A lysine on a short helix of our target offers an antibody two things to work with: a positive tip and a long hydrocarbon stem. The target is a DUF2442 domain-containing protein from Ruminococcus, possibly just one domain of it, and our binder is an antibody Fv. Every interface here is modelled, and every effect on binding is predicted from those models rather than measured.

The target: MKTVISVQPLSNYRLLLEFDNGEKRIGDISPLLAKPVFTFLKDTVFFNAVYIECGAVTWKDQNGNEVDICPDKLYMDSVPA

The starting antibody: VH: EVQLVQSGAEVKKPGSSVKVSCKASGYTVRNADMHWVRQAPGQSLEWIGYIFAGLGLLDYNQKFKNRATLTVDNPTNTAYMELSSLRSEDTAFYYCVNKDPGSDYWGQGTLVTVSS VL: DIQLTQSPSTLSASVGDRVTITCRASESLKYSRINYLTWFQQKPGKAPKLLMYAASNLQSGVPSRFSGSGSGTEFTLTISSLQPDDFATYYCQQGYEYPLSFGQGTKVEVK

In silico complex, binder last:
């Protein structure tokens, strides 16, 4: 099981990620914008306010609810930096 | 404040098309989701689809995919829903909706009546 | 696609009654501890009015006698003490996946 230890927002709905195995990877979040649960991320004010909670990339939506991405899924969908 | 003002009621014959307009004020329509929902008299609500013009995102309920077309005219800040090949079961109130978590802004509704 | 089934379809009640309306989803509506279930109130000739979002969050301006609960596939809307303004039709709506979908409605009418 992978966990994320650092995250930095990049342009075009991408994230610079560091995993607990020492790998740095780029995650492209733009495909998730077509899904209703991630629609709030279309606004870059929300997208750029990304953080890590319990090893998972997390955002707060407009109502303060935490929405995260499974770290293993994010690892599989990301590419080496 | 957000307001959505829709075009007036329409009476149409089967086989024709209707285009309902939804003029937005209080925000820029291309920068948010615009959903379309209909409700036949005495029936439940039915989602038609959405458009986010600024990102080129569209999705349609498969039931309407070959008959519904959603567009946005940026200069007039107006969204449109066109439904073709009309049938009597398309008689309904049609609503545009600016949907946000915890906040929905609905147009006043447009009655489209399809009868021979 | 996710189907929502409400019960009851029609409910007769008196002012002051506790009213409970149920919405059951064919698939879980939960992602990241959030249940993507919305409740609307609709009166004749009017557009639906948002009551609750994320299953249990009360919309601003909605009286506190309305509450929502449930998780996953089973949800309830409760009116603790029914008021004259509450006779209406209530719909649940899921925002978990496209196509978005609504329950068939629950009409709350005077006994």
């Amino acid at each position: 099981m992978k966990t994320v230890i650092s995250v930095q927002p990049l342009s075009n709905y991408r994230l610079l990620l560091e995993f607990d195995n020492g790998e740095k990877r780029i995650g492209d979040i733009s495909p998730l914008l077509a899904k209703p649960v991630f629609t709030f991320l279309k606004d870059t004010v929300f997208f750029n306010a990304v953080y890590i909670e319990c090893g998972a990339v997390t955002w707060k939506d407009q109502n303060g609810n935490e929405v995260d991405i499974c770290p293993d899924k994010l690892y599989m969908d990301s590419v080496p930096a | 404040e957000v307001q959505l003002v829709q075009s007036g009621a329409e009476v149409k014959k089967p086989g024709s098309s209707v285009k309902v307009s939804c003029k937005a004020s209080g925000y820029t329509v291309r920068n948010a989701d615009m959903h379309w929902v209909r409700q036949a008299p005495g029936q439940s609500l039915e989602w038609i689809g959405y458009i986010f013009a600024g990102l080129g995102l569209l999705d349609y309920n498969q039931k309407f995919k070959n008959r519904a077309t959603l567009t946005v005219d940026n200069p007039t800040n107006t969204a449109y829903m066109e439904l073709s090949s009309l049938r009597s079961e398309d008689t309904a109130f049609y609503y545009c909706v600016n949907k946000d978590p915890g906040s929905d802004y609905w147009g006043q509704g447009t009655l489209v009546t399809v009868s021979s | 696609d996710i189907q929502l089934t409400q019960s009851p379809s029609t409910l007769s009640a008196s002012v002051g009654d506790r009213v409970t309306i149920t919405c059951r989803a064919s698939e879980s509506l939960k992602y990241s501890r959030i249940n993507y279930l919305t409740w609307f109130q609709q009166k004749p000739g009017k557009a639906p009015k948002l009551l609750m979002y994320a299953a249990s969050n009360l919309q601003s301006g909605v009286p506190s006698r309305f509450s929502g609960s449930g998780s996953g596939t089973e949800f309830t809307l409760t009116i603790s003490s029914l008021q004259p303004d509450d006779f209406a039709t209530y719909y649940c709506q899921q925002g978990y996946e496209y196509p978005l979908s609504f329950g068939q409605g629950t009409k709350v009418e005077v006994k």

We number each chain sequentially, marking heavy-chain residues H: and light-chain residues L:. Target residues have no prefix, so our lysine is Lys42. Each mutant is built on the current lead and compared with it.

## Mutant 1: Two tyrosines

We begin with H:Tyr50Met and L:Tyr53Asn. The first tyrosine, in CDR-H2, grazes Ala34 and Lys42; the second, in the framework, rests against Asn63.

The mutant ranks worse. Methionine only brushes Lys42, while the asparagine hydrogen-bonds to Asn63. That bond may not repay the loss of aromatic surface.

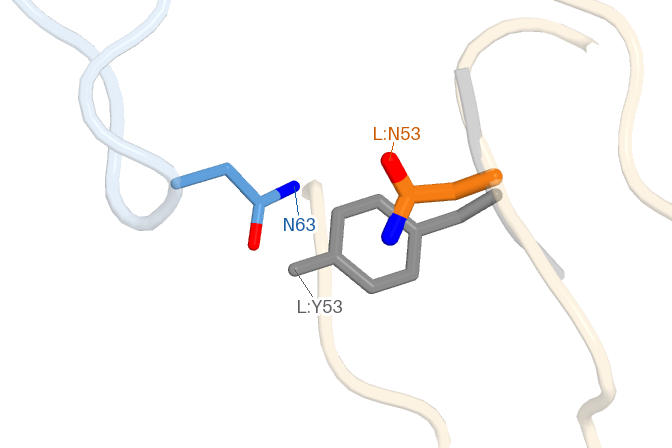
L:Tyr53Asn beside Asn63, with the old side chain gray, the new one orange and target residues blue. Dashes in these pictures mark polar contacts in a single prediction; the text goes by what most predictions agree on, which may be fewer bonds.

## Mutant 2: Around Pro36

In CDR-L3 we make L:Glu97Ala and L:Tyr98Trp. The glutamate skims Pro36, and the tyrosine lies against it.

Predicted affinity falls sharply. Tryptophan keeps Pro36 and adds packing and a backbone hydrogen bond at Ala34. But H:Asp33 loses its salt bridge to Lys42 and its bond to Thr39, and L:Tyr31 lets go of the Asp68 backbone. Perhaps the bigger ring shifts the whole antibody.

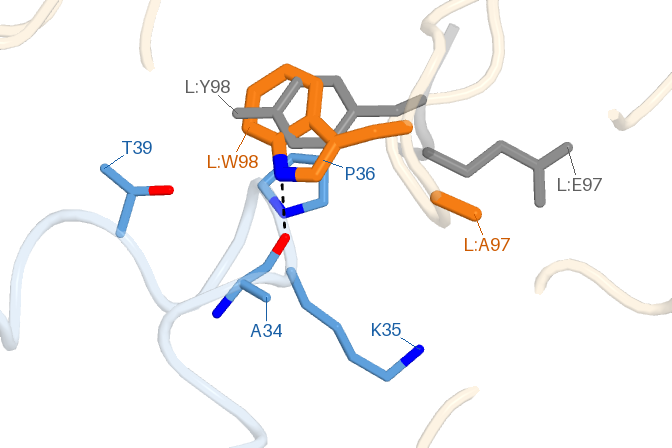
L:Tyr98Trp and L:Glu97Ala with Ala34, Lys35, Pro36 and Thr39.

## Mutant 3: Aliphatic side chains

Now take L:Ile34Val and L:Gly95Leu. The CDR-L1 isoleucine leans on Asn65, and the CDR-L3 glycine sits at the fringe of Pro36 and Val37.

The ranking is essentially unchanged, so we keep the starting design. Valine still reaches Asn65, and leucine makes no more contact than glycine did.

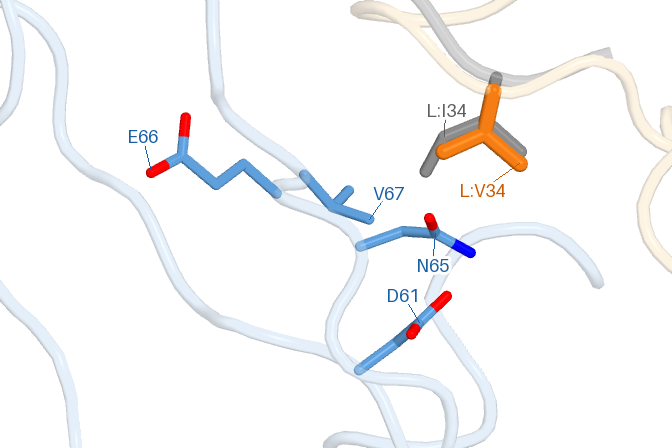
L:Ile34Val with Asp61, Asn65, Glu66 and Val67.

## Mutant 4: Both third loops

H:Asp100Tyr replaces a CDR-H3 aspartate that just brushes Gln62. With it comes L:Gly95Glu, at that fringe position.

This pair is predicted to bind more tightly and becomes the current lead. Tyrosine hydrogen-bonds to Asp43, while the glutamate stays peripheral. A long, neutral donor plausibly suits an acidic neighbour better than aspartate does, though we cannot divide the credit.

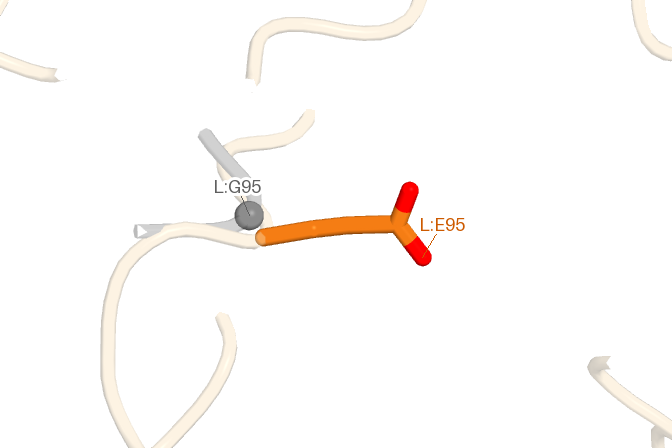
L:Gly95Glu, with no target residue near enough to be drawn.

## Mutant 5: Both first loops

H:Asp33Asn neutralizes the CDR-H1 residue that forms a salt bridge with Lys42. L:Ile34Phe puts a ring where isoleucine meets Asn65.

The mutant ranks far worse, and its placement on the target becomes uncertain. Losing the charge pair could explain this, as could crowding by phenylalanine.

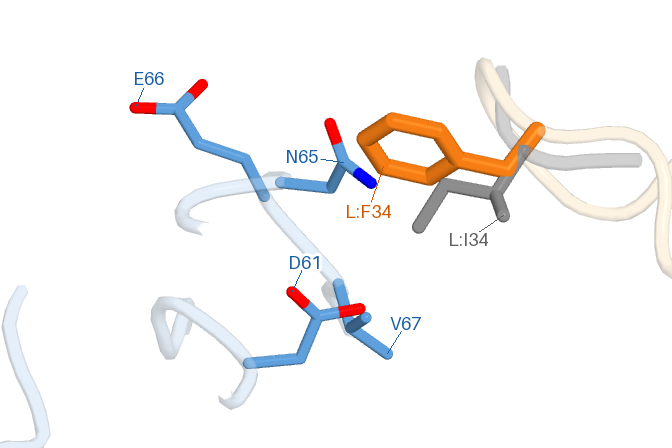
L:Ile34Phe laid onto the earlier design's pose, with Asp61, Asn65, Glu66 and Val67.

## Mutant 6: Two tryptophans

Next come H:Tyr50Trp and L:Tyr31Trp. H:Tyr50 lightly touches Leu33, Ala34 and Lys42. L:Tyr31, in CDR-L1, nestles among Val37, Phe38 and Val67 and hydrogen-bonds to the Asp68 backbone.

We see a large fall in predicted affinity. H:Trp50 presses on Ala34 and Lys42, and L:Trp31 keeps its predecessor's contacts except Val67. Meanwhile, H:Leu57 leaves Leu33, and L:Ser32 loses Val67 and its bond to the Asp68 backbone. The extra bulk seems to displace neighbours.

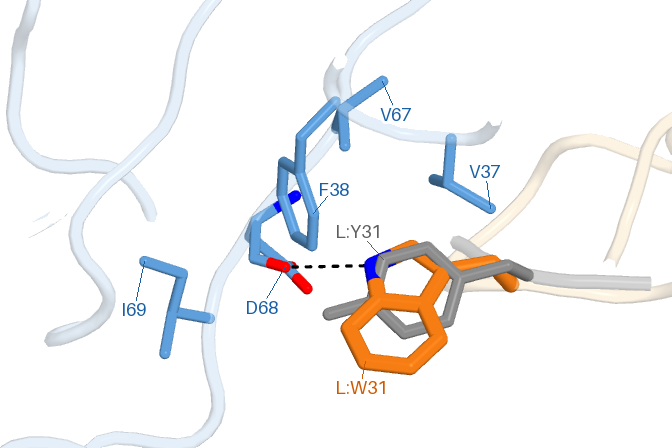
L:Tyr31Trp with Val37, Phe38, Val67, Asp68 and Ile69.

## Mutant 7: Small hydroxyl groups

Consider H:Gly102Ser with L:Tyr98Thr. The CDR-H3 glycine skirts Gln62 and Asn63; in the current lead, the tyrosine spans Ala34, Lys35 and Pro36.

The result is predicted to bind much more weakly. Serine meets Gln62 and H:Tyr100 settles against Asp43, but threonine reaches only Pro36, and L:Ser32 again loses Val67 and the Asp68 backbone. Threonine is probably too short to cover this stretch, although serine may share the blame.

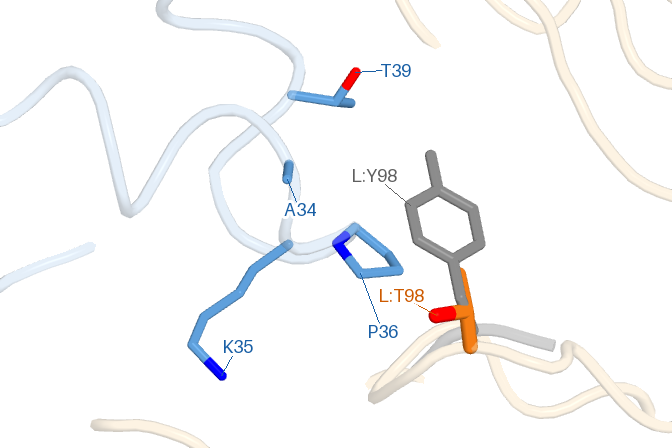
L:Tyr98Thr with Ala34, Lys35, Pro36 and Thr39.

## Mutant 8: Neighbours in CDR-L3

L:Tyr96Leu and L:Glu97Trp alter residues with only glancing contacts, both to Pro36 and the tyrosine also to Val37.

The ranking is far worse, and no binding geometry can be trusted. Such faint contacts don't explain that; these residues may help shape the loop.

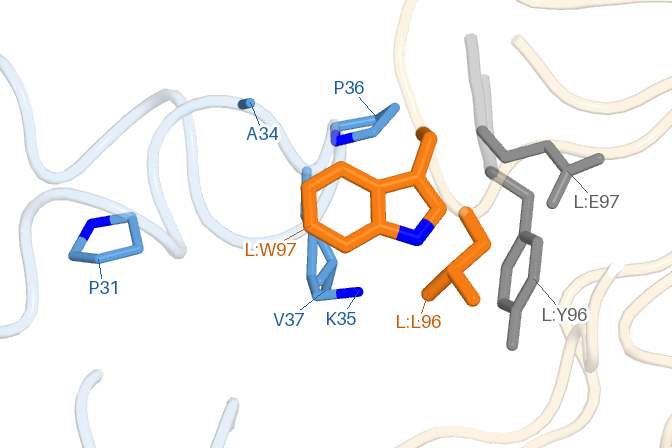
L:Tyr96Leu and L:Glu97Trp with Pro31, Ala34, Lys35, Pro36 and Val37.

## Mutant 9: Two arginines

Here we try H:Lys99Arg and L:Glu95Arg. The CDR-H3 lysine has no lasting target contact, and the glutamate borders Pro36 and Val37.

Predicted affinity falls. H:Arg99 grazes Thr39, and L:Arg95 remains peripheral. The charge reversal may be unfavourable, but the contacts offer no clear cause.

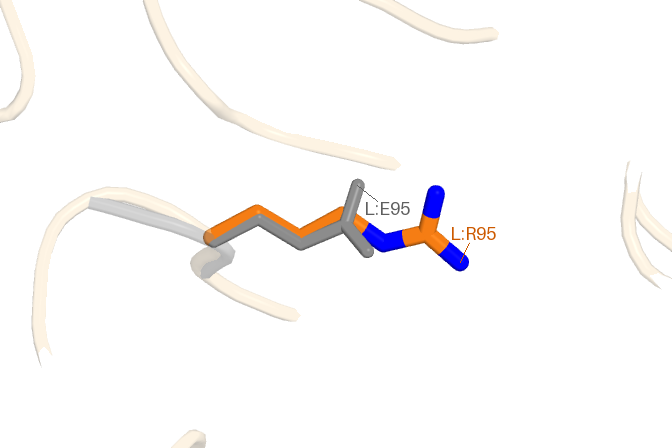
L:Glu95Arg, with no target residue within drawing range.

## Mutant 10: Leucine and tyrosine

H:Leu55Asn changes a CDR-H2 leucine lying against Tyr13 and Lys42. L:Tyr36Arg changes a CDR-L1 tyrosine that covers Val37.

This mutant ranks much worse, with no dependable model of the complex. Both substitutions bring polar groups to largely nonpolar contacts, so either could be responsible.

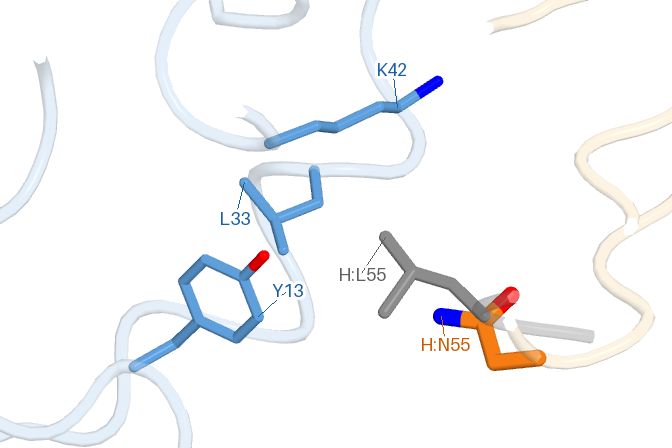
H:Leu55Asn laid onto the earlier design's pose, with Tyr13, Leu33 and Lys42.

## Mutant 11: Two aromatic positions

H:Phe52Tyr adds a hydroxyl to the CDR-H2 ring resting on Lys42. L:Tyr31Asn removes the ring that meets Val37, Phe38 and Val67 and bonds to the Asp68 backbone.

Predicted affinity drops steeply, and the docking becomes unreliable. Asparagine cannot fill that hydrophobic patch as tyrosine does, making it the likelier culprit, though this pair alone cannot settle it.

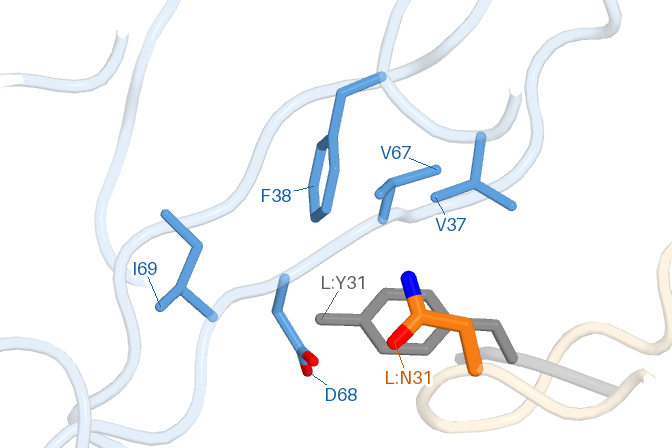
L:Tyr31Asn with Val37, Phe38, Val67, Asp68 and Ile69.

## Mutant 12: Along CDR-L3

We pair L:Glu95Leu with L:Leu100Tyr. The glutamate skims Pro36 and Val37, while L:Leu100 sits against Pro36.

The mutant is predicted to bind more weakly. Both replacements keep the old contacts, leaving the cause unclear. Note that both mutants removing L:Glu95 have ranked worse, each with another substitution alongside.

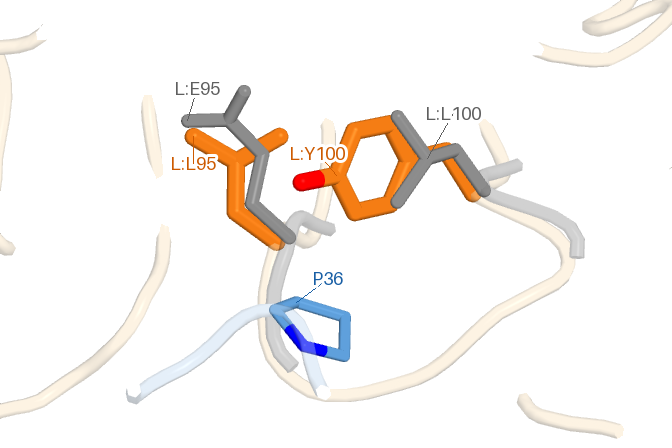
L:Glu95Leu and L:Leu100Tyr with Pro36.

## Mutant 13: A hydroxyl and a lysine

H:Phe52Tyr returns at the ring against Lys42, now with L:Lys30Ile, at a CDR-L1 position without persistent target contact.

Predicted affinity rises, and this becomes the current lead. Tyrosine keeps the contact with Lys42, and isoleucine makes no steady one, so the contacts don't explain the gain. Still, H:Tyr52 is evidently tolerated, which points to L:Tyr31Asn as the problem in mutant 11.

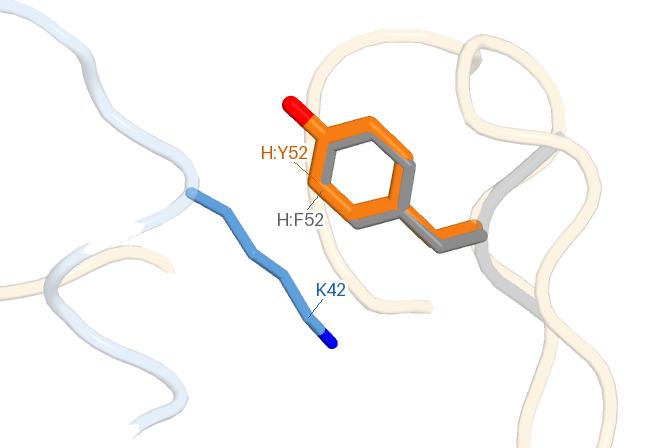
H:Phe52Tyr beside Lys42.

## Mutant 14: Outside the contact surface

H:Arg30Thr lies in CDR-H1 and L:Asn57Gly in CDR-L2. Neither original residue consistently touches the target.

The pair ranks better, and we carry both forward. The replacements make no lasting contact either. An indirect effect through charge or loop shape is possible, but that is conjecture.

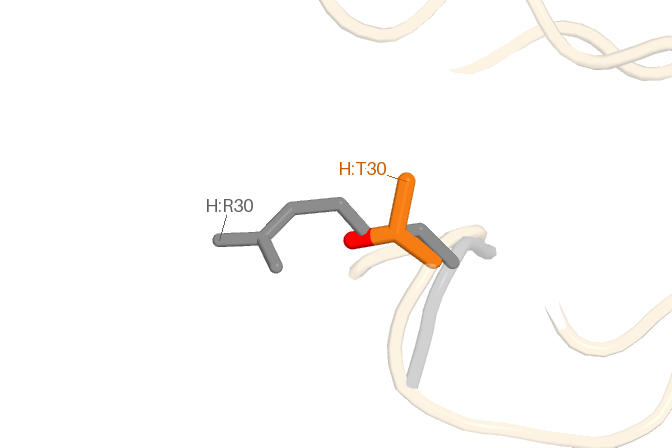
H:Arg30Thr, with no target residue close enough to show.

## Mutant 15: An isomer and an amide

With H:Leu55Ile and L:Tyr36Gln, we revisit the leucine against Tyr13 and Lys42 and the tyrosine over Val37.

Predicted binding is far weaker, and the antibody finds no convincing placement. Isoleucine preserves hydrophobicity, so suspicion falls on losing the tyrosine ring, as in mutant 10. Yet isoleucine branches differently, and we cannot clear it.

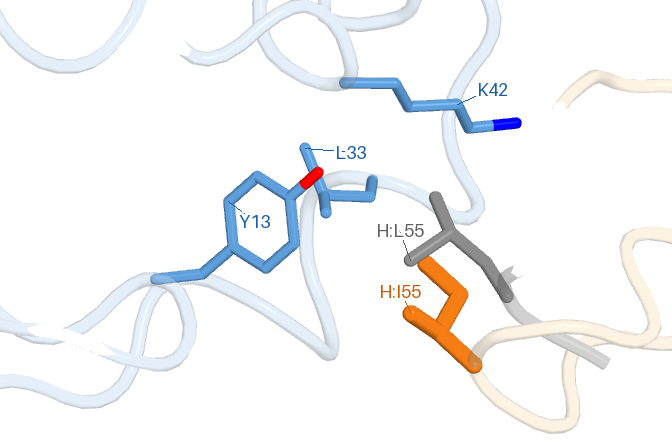
H:Leu55Ile with Tyr13, Leu33 and Lys42.

## Mutant 16: Redistributing bulk

H:Tyr50Val shrinks the residue grazing Leu33, Ala34 and Lys42. H:Gly102Leu enlarges the one skirting Gln62 and Asn63.

This ranks far below the current lead. Valine has no steady target contact, while leucine fits against Gln62 and Asn63. As with serine earlier, added contact here accompanies a worse ranking; perhaps the loop needs glycine's flexibility, or the missing tyrosine ring matters.

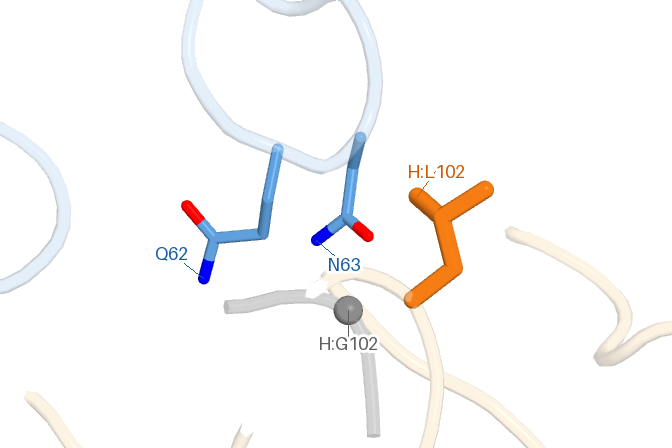
H:Gly102Leu with Gln62 and Asn63.

## Mutant 17: Arginine and leucine

H:Tyr52Arg replaces the ring on Lys42, and L:Tyr96Leu again replaces the tyrosine at the edge of Pro36 and Val37.

Predicted affinity falls a long way. Arginine still lies against Lys42 but brings positive charges together, while leucine stays marginal. L:Ser32 gains a bond to the Glu66 backbone and L:Arg33 a salt bridge to Asp68, without rescuing the design. Repulsion is a plausible cause, although L:Tyr96Leu also appeared in the poorly ranked mutant 8.

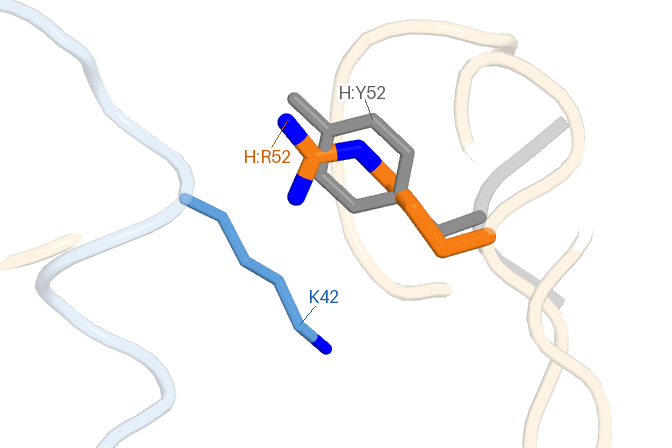
H:Tyr52Arg beside Lys42.

That leaves mutant 14 as our best design, ranking far better than the start, with a confidently modelled interface. It carries H:Arg30Thr, H:Phe52Tyr, H:Asp100Tyr, L:Lys30Ile, L:Asn57Gly and L:Gly95Glu.

Its sequence: VH: EVQLVQSGAEVKKPGSSVKVSCKASGYTVTNADMHWVRQAPGQSLEWIGYIYAGLGLLDYNQKFKNRATLTVDNPTNTAYMELSSLRSEDTAFYYCVNKYPGSDYWGQGTLVTVSS VL: DIQLTQSPSTLSASVGDRVTITCRASESLIYSRINYLTWFQQKPGKAPKLLMYAASGLQSGVPSRFSGSGSGTEFTLTISSLQPDDFATYYCQQEYEYPLSFGQGTKVEVK

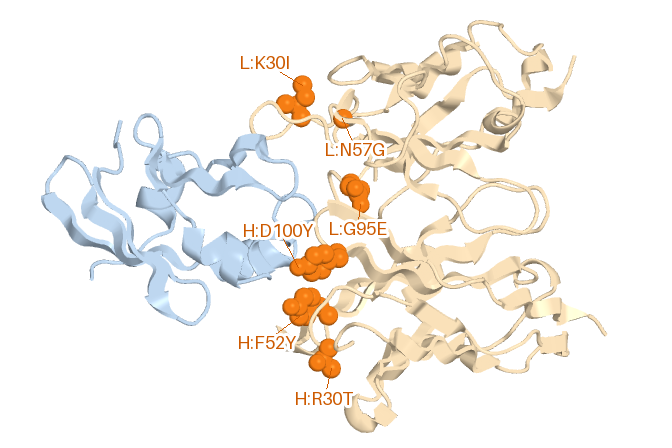
The final complex, with the target pale blue, the binder pale orange and side chains that differ from the start as orange spheres.

So what does this target want? Our substitutions came in pairs, so individual preferences remain inferences. At Lys42, the predictions favour a negative partner, H:Asp33, with a ring at H:52 and leucines at H:55 and H:57 for packing. Nearby Asp43 suits a hydrogen-bond donor such as H:Tyr100, while H:Pro101 meets Phe40 and Gln62.

On the light chain, they favour tyrosines: L:Tyr31 among Val37, Phe38 and Val67, L:Tyr36 over Val37, L:Tyr53 against Asn63, and L:Tyr98 along Ala34 to Pro36, with L:Leu100 also on that proline. Small, polar L:Ser32 bonds to Asp68, and a modest aliphatic residue at L:34 suits Asn65. They also lean toward keeping H:Tyr50, H:Gly102 and L:Glu95.

They disfavour positive charge beside Lys42, swapping those tyrosines for either tryptophan or smaller residues, and gaining local contacts at the cost of established ones elsewhere.